Recognition of a DUF1844 protein by an antibody Fv

The target was a DUF1844 domain-containing protein from the FCB group of bacteria. Its site comprised two helical stretches, one followed by a loop, where hydrophobic side chains lay among polar and charged ones. All structures and binding effects described here were computed, not measured.

Target sequence: MPVDKDLFLQLVIMFQTAAYQQMGKVKNPLTDKMEKDLAQAQFSIDMLGMLEEKTKGNLSEEEKKYLELALYELRMNYLDEVKKEGEGKSTETEKSS

Starting Fv: VH: QVQLVQSGAEVKKPGSSVKVSCKASGGSISKYVISWVRQAPGQGLEWMGWIISRYDTENYAQKFQGRVIITADESSNTAYMELNSLKSEDTAVYYCAKNKSSDGYMLLWDAENGLDIWGQGTMVTVSS VL: DIVLTQTPLSLPVSLGDQASISCRSSQSLNYLGFVDLLHWYLQKPGQSPKLLIYKASNRYSGVPDRFSGSGSGTDFTLKISRVEAEDLGVYFCSQNSFIPPLTFGAGTKLELK

Here is the predicted structure of the unmutated complex.
Amino acid sequence: MPVDKDLFLQLVIMFQTAAYQQMGKVKNPLTDKMEKDLAQAQFSIDMLGMLEEKTKGNLSEEEKKYLELALYELRMNYLDEVKKEGEGKSTETEKSS
Amino acid sequence: QVQLVQSGAEVKKPGSSVKVSCKASGGSISKYVISWVRQAPGQGLEWMGWIISRYDTENYAQKFQGRVIITADESSNTAYMELNSLKSEDTAVYYCAKNKSSDGYMLLWDAENGLDIWGQGTMVTVSS
Amino acid sequence: DIVLTQTPLSLPVSLGDQASISCRSSQSLNYLGFVDLLHWYLQKPGQSPKLLIYKASNRYSGVPDRFSGSGSGTDFTLKISRVEAEDLGVYFCSQNSFIPPLTFGAGTKLELK
């Protein structure tokens, strides 16, 4: 079984996974659907941001680096999904017209 | 189409080092997780570590920690695996492989994915 | 380390047979209830391994639909509905569930009777 530091990474990965599901990048096994909810994705990412702030100075270098990179990737993906949603609305409108 | 091409076979003496190269084509190495896996003659596969060059981040199997150095040179689009203090049991075919890529900024996630593109392998023989 | 136990180690078949290969993990590979981090590879003689199935049941691009993966947690199965000559070789399962190192099963040799 993993050591205690793996529990922190598991918590980070839990929110990382949720955010990816909420951005439609990972299938939700409970619903078997790839449905976006960008408001919930933002909440999951904000929870990880809060974890980073509250744990500052108390993480191993490995844990710190993983969390920083996870947040970077999640935030970049979030920005892309918000952009796609705007483009998708424009594209959907074009198809309707 | 992504391809990984490795350097040629090497014969080494115990106590020496080997550095195997893995050149990517059809894509930028900075967009991949590159893993190194070895296979001793007639045996199974053994993961050695990976690199995410975009983040300057490596992860090594504990068995190889301290003996293996995995690096990448983005200007030459090439990853490297260096194994030091060679022993006869290090005789193996060494593979580089990339983890299956996801769309978007998902390199950490990709590290948990299967290895979808493999180099041709590099035979390293360690004998006196 | 997570140990992957494959059975059988050797599977003799005739062309056209159905084949089934088992991979059992010493620990659950179902990460947080969301995904099973188990992958399947085929290594033909003299070749590099090739990805067949990723994350338990997802067929990799270009892999024929006669290959299917199933299972969850600790017990996984690769099935070949009708074995063809090109399917002969050694099959490996692997895991990389955030617990270093990534590990592989010992392999199952699919060979003609």

Numbering is sequential along each chain. H: and L: mark the binder's heavy and light chains, and target residues have no prefix. Each round was compared with the parent, the best design so far, and its mutations were discarded unless the variant became the new parent.

Round 1 changed G to S at position H:104, which grazed K25 and N77, and Y to L at H:105, which lay against E73, M76 and N77. Recognition was predicted to improve, and the variant became the parent. The serine hydrogen-bonded to K25, while the leucine kept a backbone bond to N77. The added polar contact may have outweighed the lost aromatic packing.

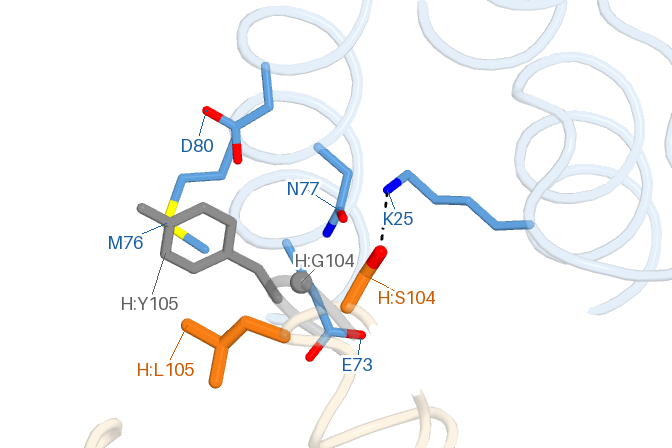
Y to L at H:105 and G to S at H:104 near K25, E73 and N77, with old side chains gray, new ones orange and target residues blue. Each close-up shows one of several predicted models, with close polar atoms joined by dashes; the text goes by what most predictions agree on, which may be fewer bonds.

Round 2 changed Y to K at H:55, which touched L69 and Y72 and hydrogen-bonded to E73, and L to I at L:32, which touched M14. The modelled grip was far looser. Although the isoleucine added I13 and T17, the lysine lost E73, suggesting that opposite charge could not replace a well-placed tyrosine.

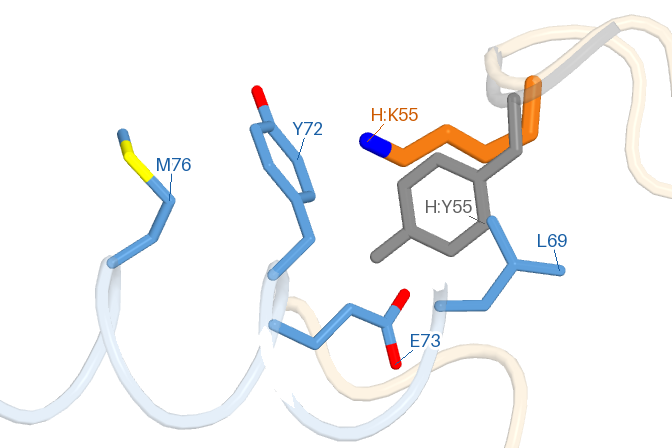
Y to K at H:55 near L69, Y72 and E73.

Round 3 changed T to Y at H:57, which rested on L69, and F to N at L:98, which rested on I13. The prediction was plausibly better binding, and this became the parent. The tyrosine spanned E62, K65 and L69, hydrogen-bonding to E62, and the asparagine bonded to Y66. Either could have supplied the gain.

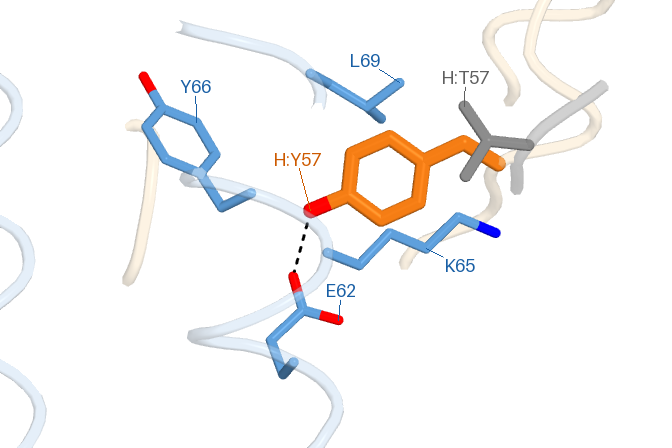
T to Y at H:57 near E62, K65 and L69.

Round 4 changed E to Y at H:112, which grazed I13, L to F at L:32, which touched M14, and N back to F at L:98, which touched I13 and bonded to Y66. Modelling flagged a possible affinity gain, and all three were carried forward. H:Y112 took over the bond to Y66, both phenylalanines reached Q10, and L:F34 added A18 and V26. Broader aromatic coverage probably helped.

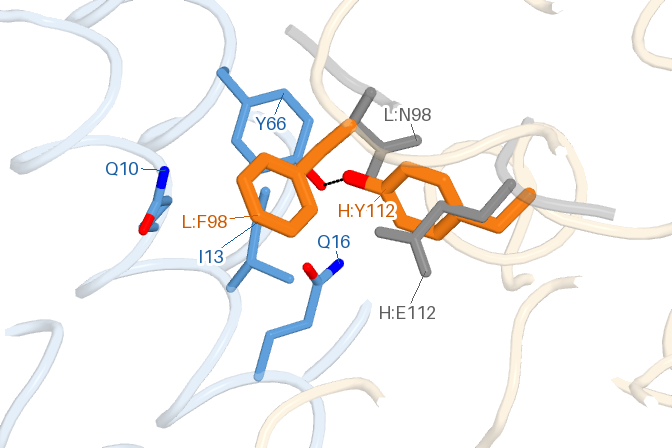
N to F at L:98 and E to Y at H:112 near Q10, I13 and Y66.

Round 5 changed Y to F at H:57, the partner of E62, and M to G at H:106, which lay against Y20 and K25. Recognition was predicted to deteriorate sharply. The phenylalanine lost E62, the glycine hardly met the target, and H:W109 lost V26. Removing the methionine may have both emptied a contact and loosened CDR-H3.

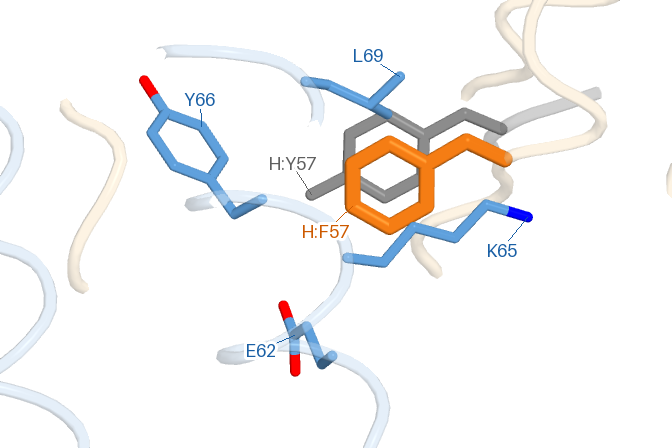
Y to F at H:57 near E62, K65, Y66 and L69.

Round 6 changed F to Y at L:34, which covered T17, A18, Q21, V26 and P29, and F to W at L:98, which touched Q10 and I13. The computed grip was about as tight as before. The tyrosine gave up A18 and V26, and the tryptophan traded Q10 for Y66. Both rings apparently retained enough packing.

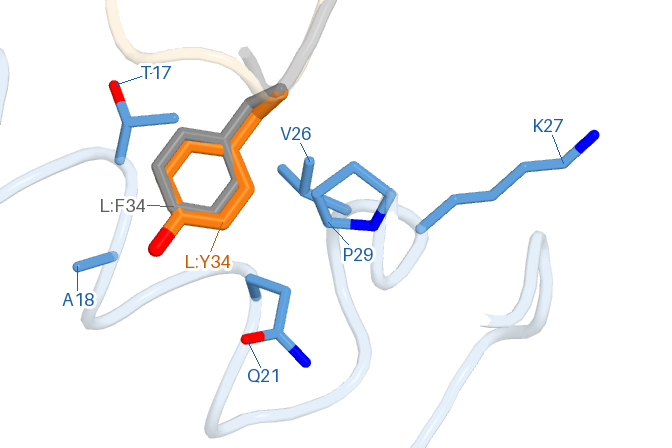
F to Y at L:34 near T17, Q21 and P29.

Round 7 changed K to P at H:100, which had no lasting contact, S to G at H:104, the partner of K25, and F to Y at L:98, beside Q10 and I13. By prediction, this variant plausibly bound far worse. The K25 bond vanished and the tyrosine kept only Q10. Proline restricts a backbone and glycine frees it, so CDR-H3 may also have changed shape.

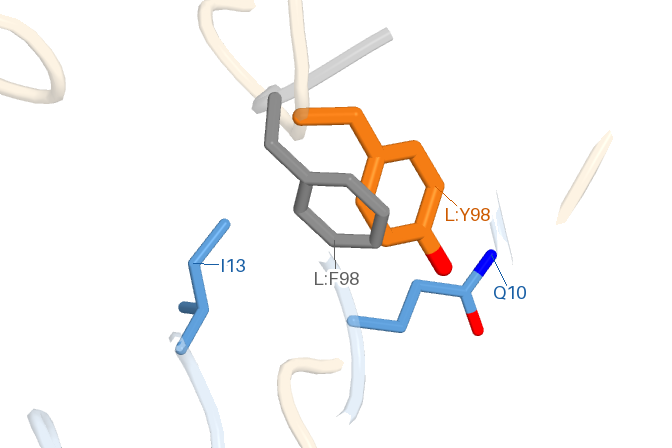
F to Y at L:98 near Q10 and I13.

Round 8 changed Y to F at L:31, which touched I13, and F to L at L:32, which touched Q10 and M14. The predicted effect on affinity was negligible. The phenylalanine met I13 and T17, and the leucine I13 and M14, so this patch seemed to accept different hydrophobic shapes.

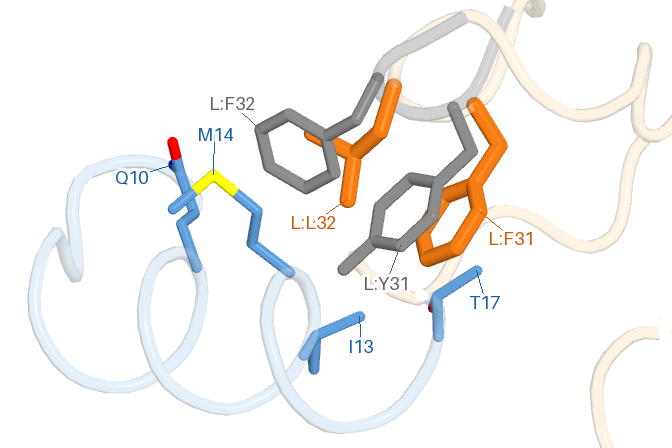
F to L at L:32 and Y to F at L:31 near I13, M14 and T17.

Round 9 changed M to Y at H:106, which lay against Y20 and K25, and L to G at H:107, whose backbone bonded to E73. Modelled recognition deteriorated greatly. The glycine kept that bond, but the tyrosine lay against Y72, E73 and M76, and H:S104 lost its bond to K25. The loop had apparently rearranged.

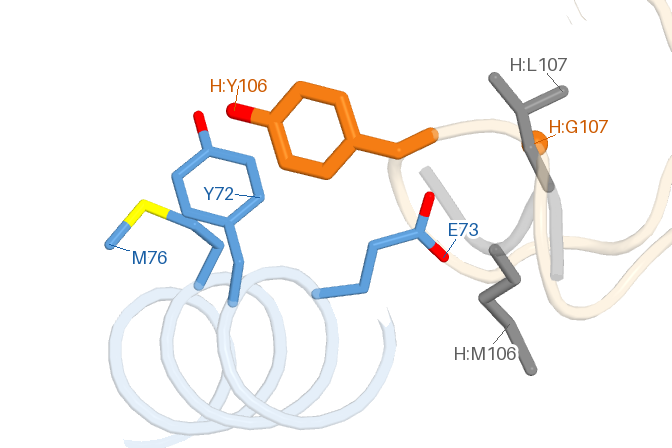
M to Y at H:106 and L to G at H:107 near Y72, E73 and M76, with the old binder laid onto the new pose.

Round 10 changed D to N at H:56, whose backbone bonded to K65, and Y to F at H:57, the partner of E62. The predicted grip was essentially unchanged. The backbone bond survived, and the phenylalanine covered K65, Y66 and L69. The E62 bond thus seemed dispensable, pointing to the H:106 glycine as the likelier cause of round 5's loss.

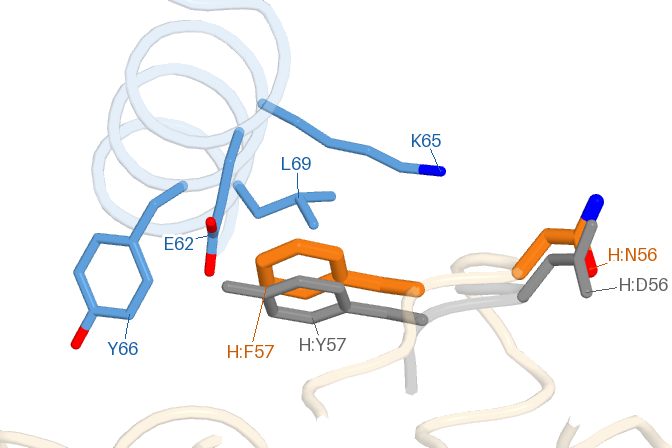
Y to F at H:57 and D to N at H:56 near E62, K65 and L69.

Round 11 changed S to P at H:104, which bonded to K25, and Y to K at L:31, which touched I13. The model made weaker binding plausible. The proline had no lasting contact, and the lysine only brushed Q10 and M14. A new salt bridge from H:D103 to K25 apparently did not compensate.

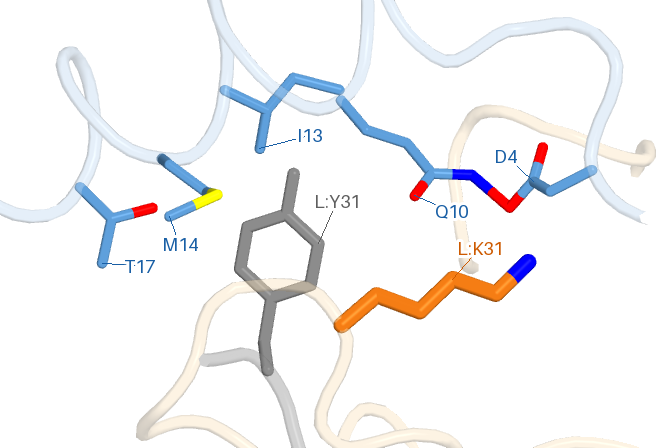
Y to K at L:31 near Q10, I13 and M14.

Round 12 changed Y to F at H:55, which hydrogen-bonded to E73, and L to H at H:108, which nestled among Y66, L69, A70 and E73. The computation flagged a possible large affinity loss. The phenylalanine kept its packing but not the bond, while the histidine lost A70 and E73, including a backbone bond. Releasing E73 at both positions probably mattered.

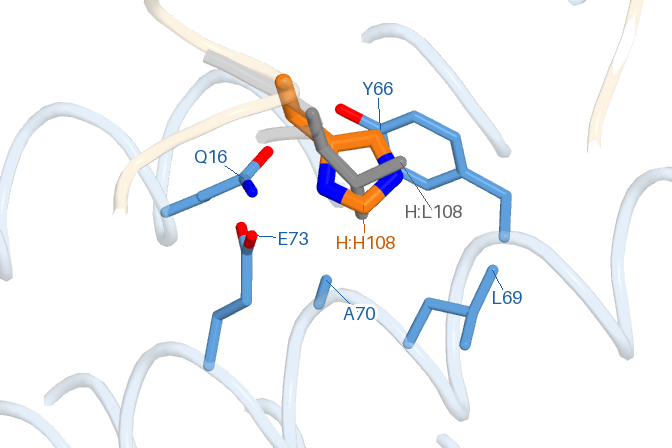
L to H at H:108 near Y66, L69, A70 and E73.

Round 13 changed Y to H at H:112, which bonded to Y66, G to I at L:33, which grazed P29, and I to P at L:99, which grazed Q10. Recognition was expected to continue much as before. The histidine lost Y66 and the proline merely brushed D6, but the isoleucine met I13, M14 and T17, perhaps offsetting the loss.

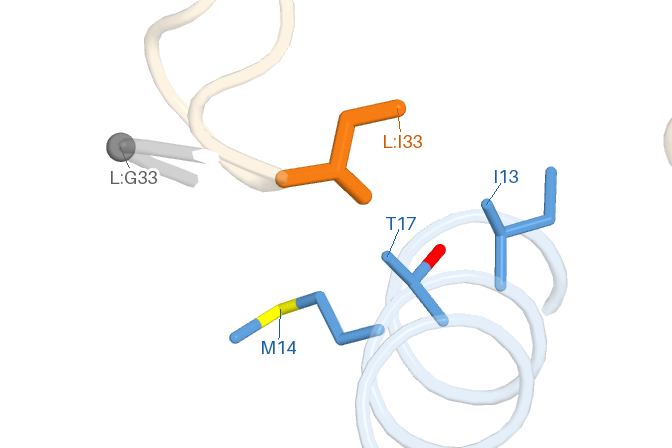
G to I at L:33 near I13, M14 and T17, with the old binder laid onto the new pose.

Round 14 changed L to F at H:105, which touched Y72 and bonded to N77, and L to I at H:108, which sat against Y66, L69, A70 and E73. The modelled grip was looser. Both backbone bonds survived and the phenylalanine added E73 and M76, but the isoleucine lost A70. Its earlier branching may have fitted poorly, or bulk at H:105 may have been unwelcome.

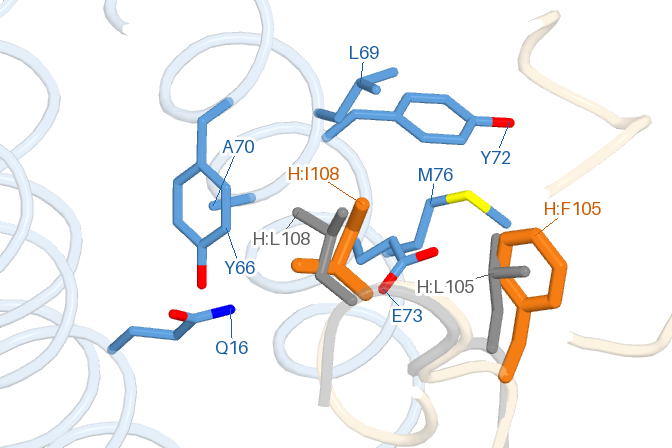
L to I at H:108 and L to F at H:105 near A70, Y72, E73 and M76.

Round 15 changed L to V at H:107, whose backbone bonded to E73, Y to S at H:112, which bonded to Y66, and Y to N at L:31, which touched I13. Predicted binding was plausibly the same. The valine kept its bond, the asparagine bonded to T17, and the serine had no lasting contact, again suggesting that the Y66 bond was optional.

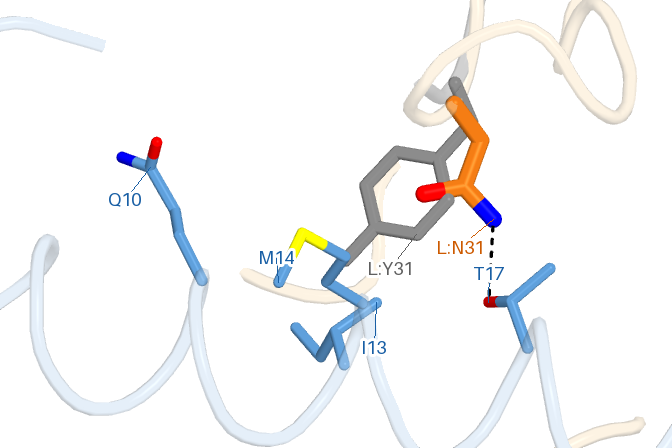
Y to N at L:31 near I13 and T17.

Round 16 changed Y to N at H:55, which engaged L69, Y72 and E73, and F to Y at L:32, which touched Q10 and M14. A possible steep fall in affinity was predicted. The new tyrosine bonded to the Q10 backbone, but the asparagine kept only L69, and neighbouring bonds to K65 and E62 disappeared. CDR-H2 had probably lost its anchor.

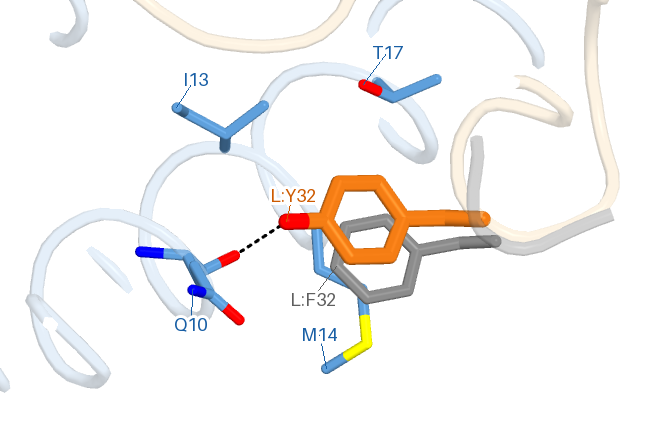
F to Y at L:32 near Q10, I13 and M14.

Round 17 changed L to G at H:105, which touched Y72 and bonded to N77, and M to Y at H:106, which lay against Y20 and K25. Recognition was predicted to deteriorate markedly. The tyrosine kept both contacts and bonded to N77, whereas the glycine only skimmed E73. Lost leucine packing or a more flexible loop may have been responsible.

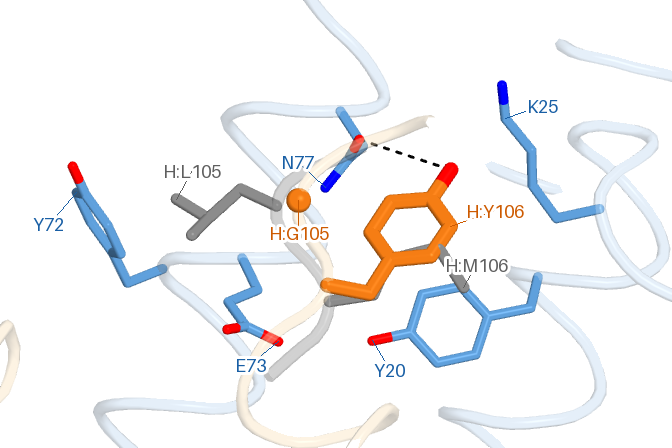
M to Y at H:106 and L to G at H:105 near Y20, K25, E73 and N77.

The best design was the round 4 variant, predicted to bind far better than the start, with a confidently modelled interface. Its net mutations were T to Y at H:57, G to S at H:104, Y to L at H:105, E to Y at H:112 and L to F at L:32.

Final Fv: VH: QVQLVQSGAEVKKPGSSVKVSCKASGGSISKYVISWVRQAPGQGLEWMGWIISRYDYENYAQKFQGRVIITADESSNTAYMELNSLKSEDTAVYYCAKNKSSDSLMLLWDAYNGLDIWGQGTMVTVSS VL: DIVLTQTPLSLPVSLGDQASISCRSSQSLNYFGFVDLLHWYLQKPGQSPKLLIYKASNRYSGVPDRFSGSGSGTDFTLKISRVEAEDLGVYFCSQNSFIPPLTFGAGTKLELK

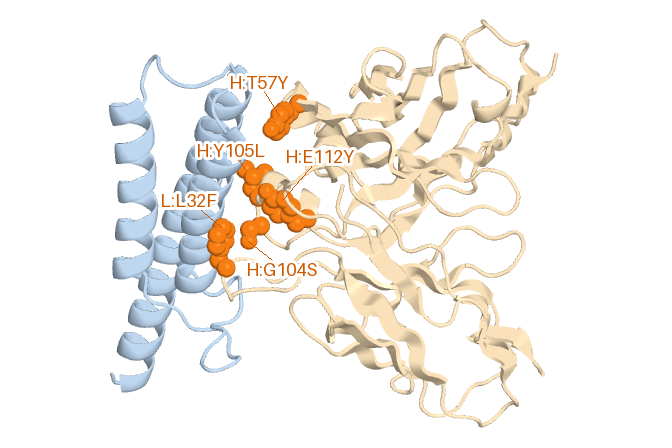
The final complex, with the target pale blue, the binder pale orange and side chains differing from the start as orange spheres.

Because mutations came in groups, the preferences of single positions remained inferences. The predictions favored an interface centred on E73, held by the H:Y55 hydroxyl and the backbones of H:107 and H:108. Around it they favored leucine at H:108 against Y66, L69 and A70, leucine at H:105, methionine at H:106 against Y20, serine at H:104 for K25, and a ring at H:57 over K65 and L69. H:W109 covered T17, Y20 and V26 but was never varied.

The light chain generally suited hydrophobic side chains facing I13, M14 and T17, with latitude at L:31, L:32, L:34 and L:98, and H:112 was also tolerant. The predictions argued against replacing H:Y55, H:M106 or H:L108, and against introducing glycine or proline into CDR-H3, even when fresh contacts formed elsewhere.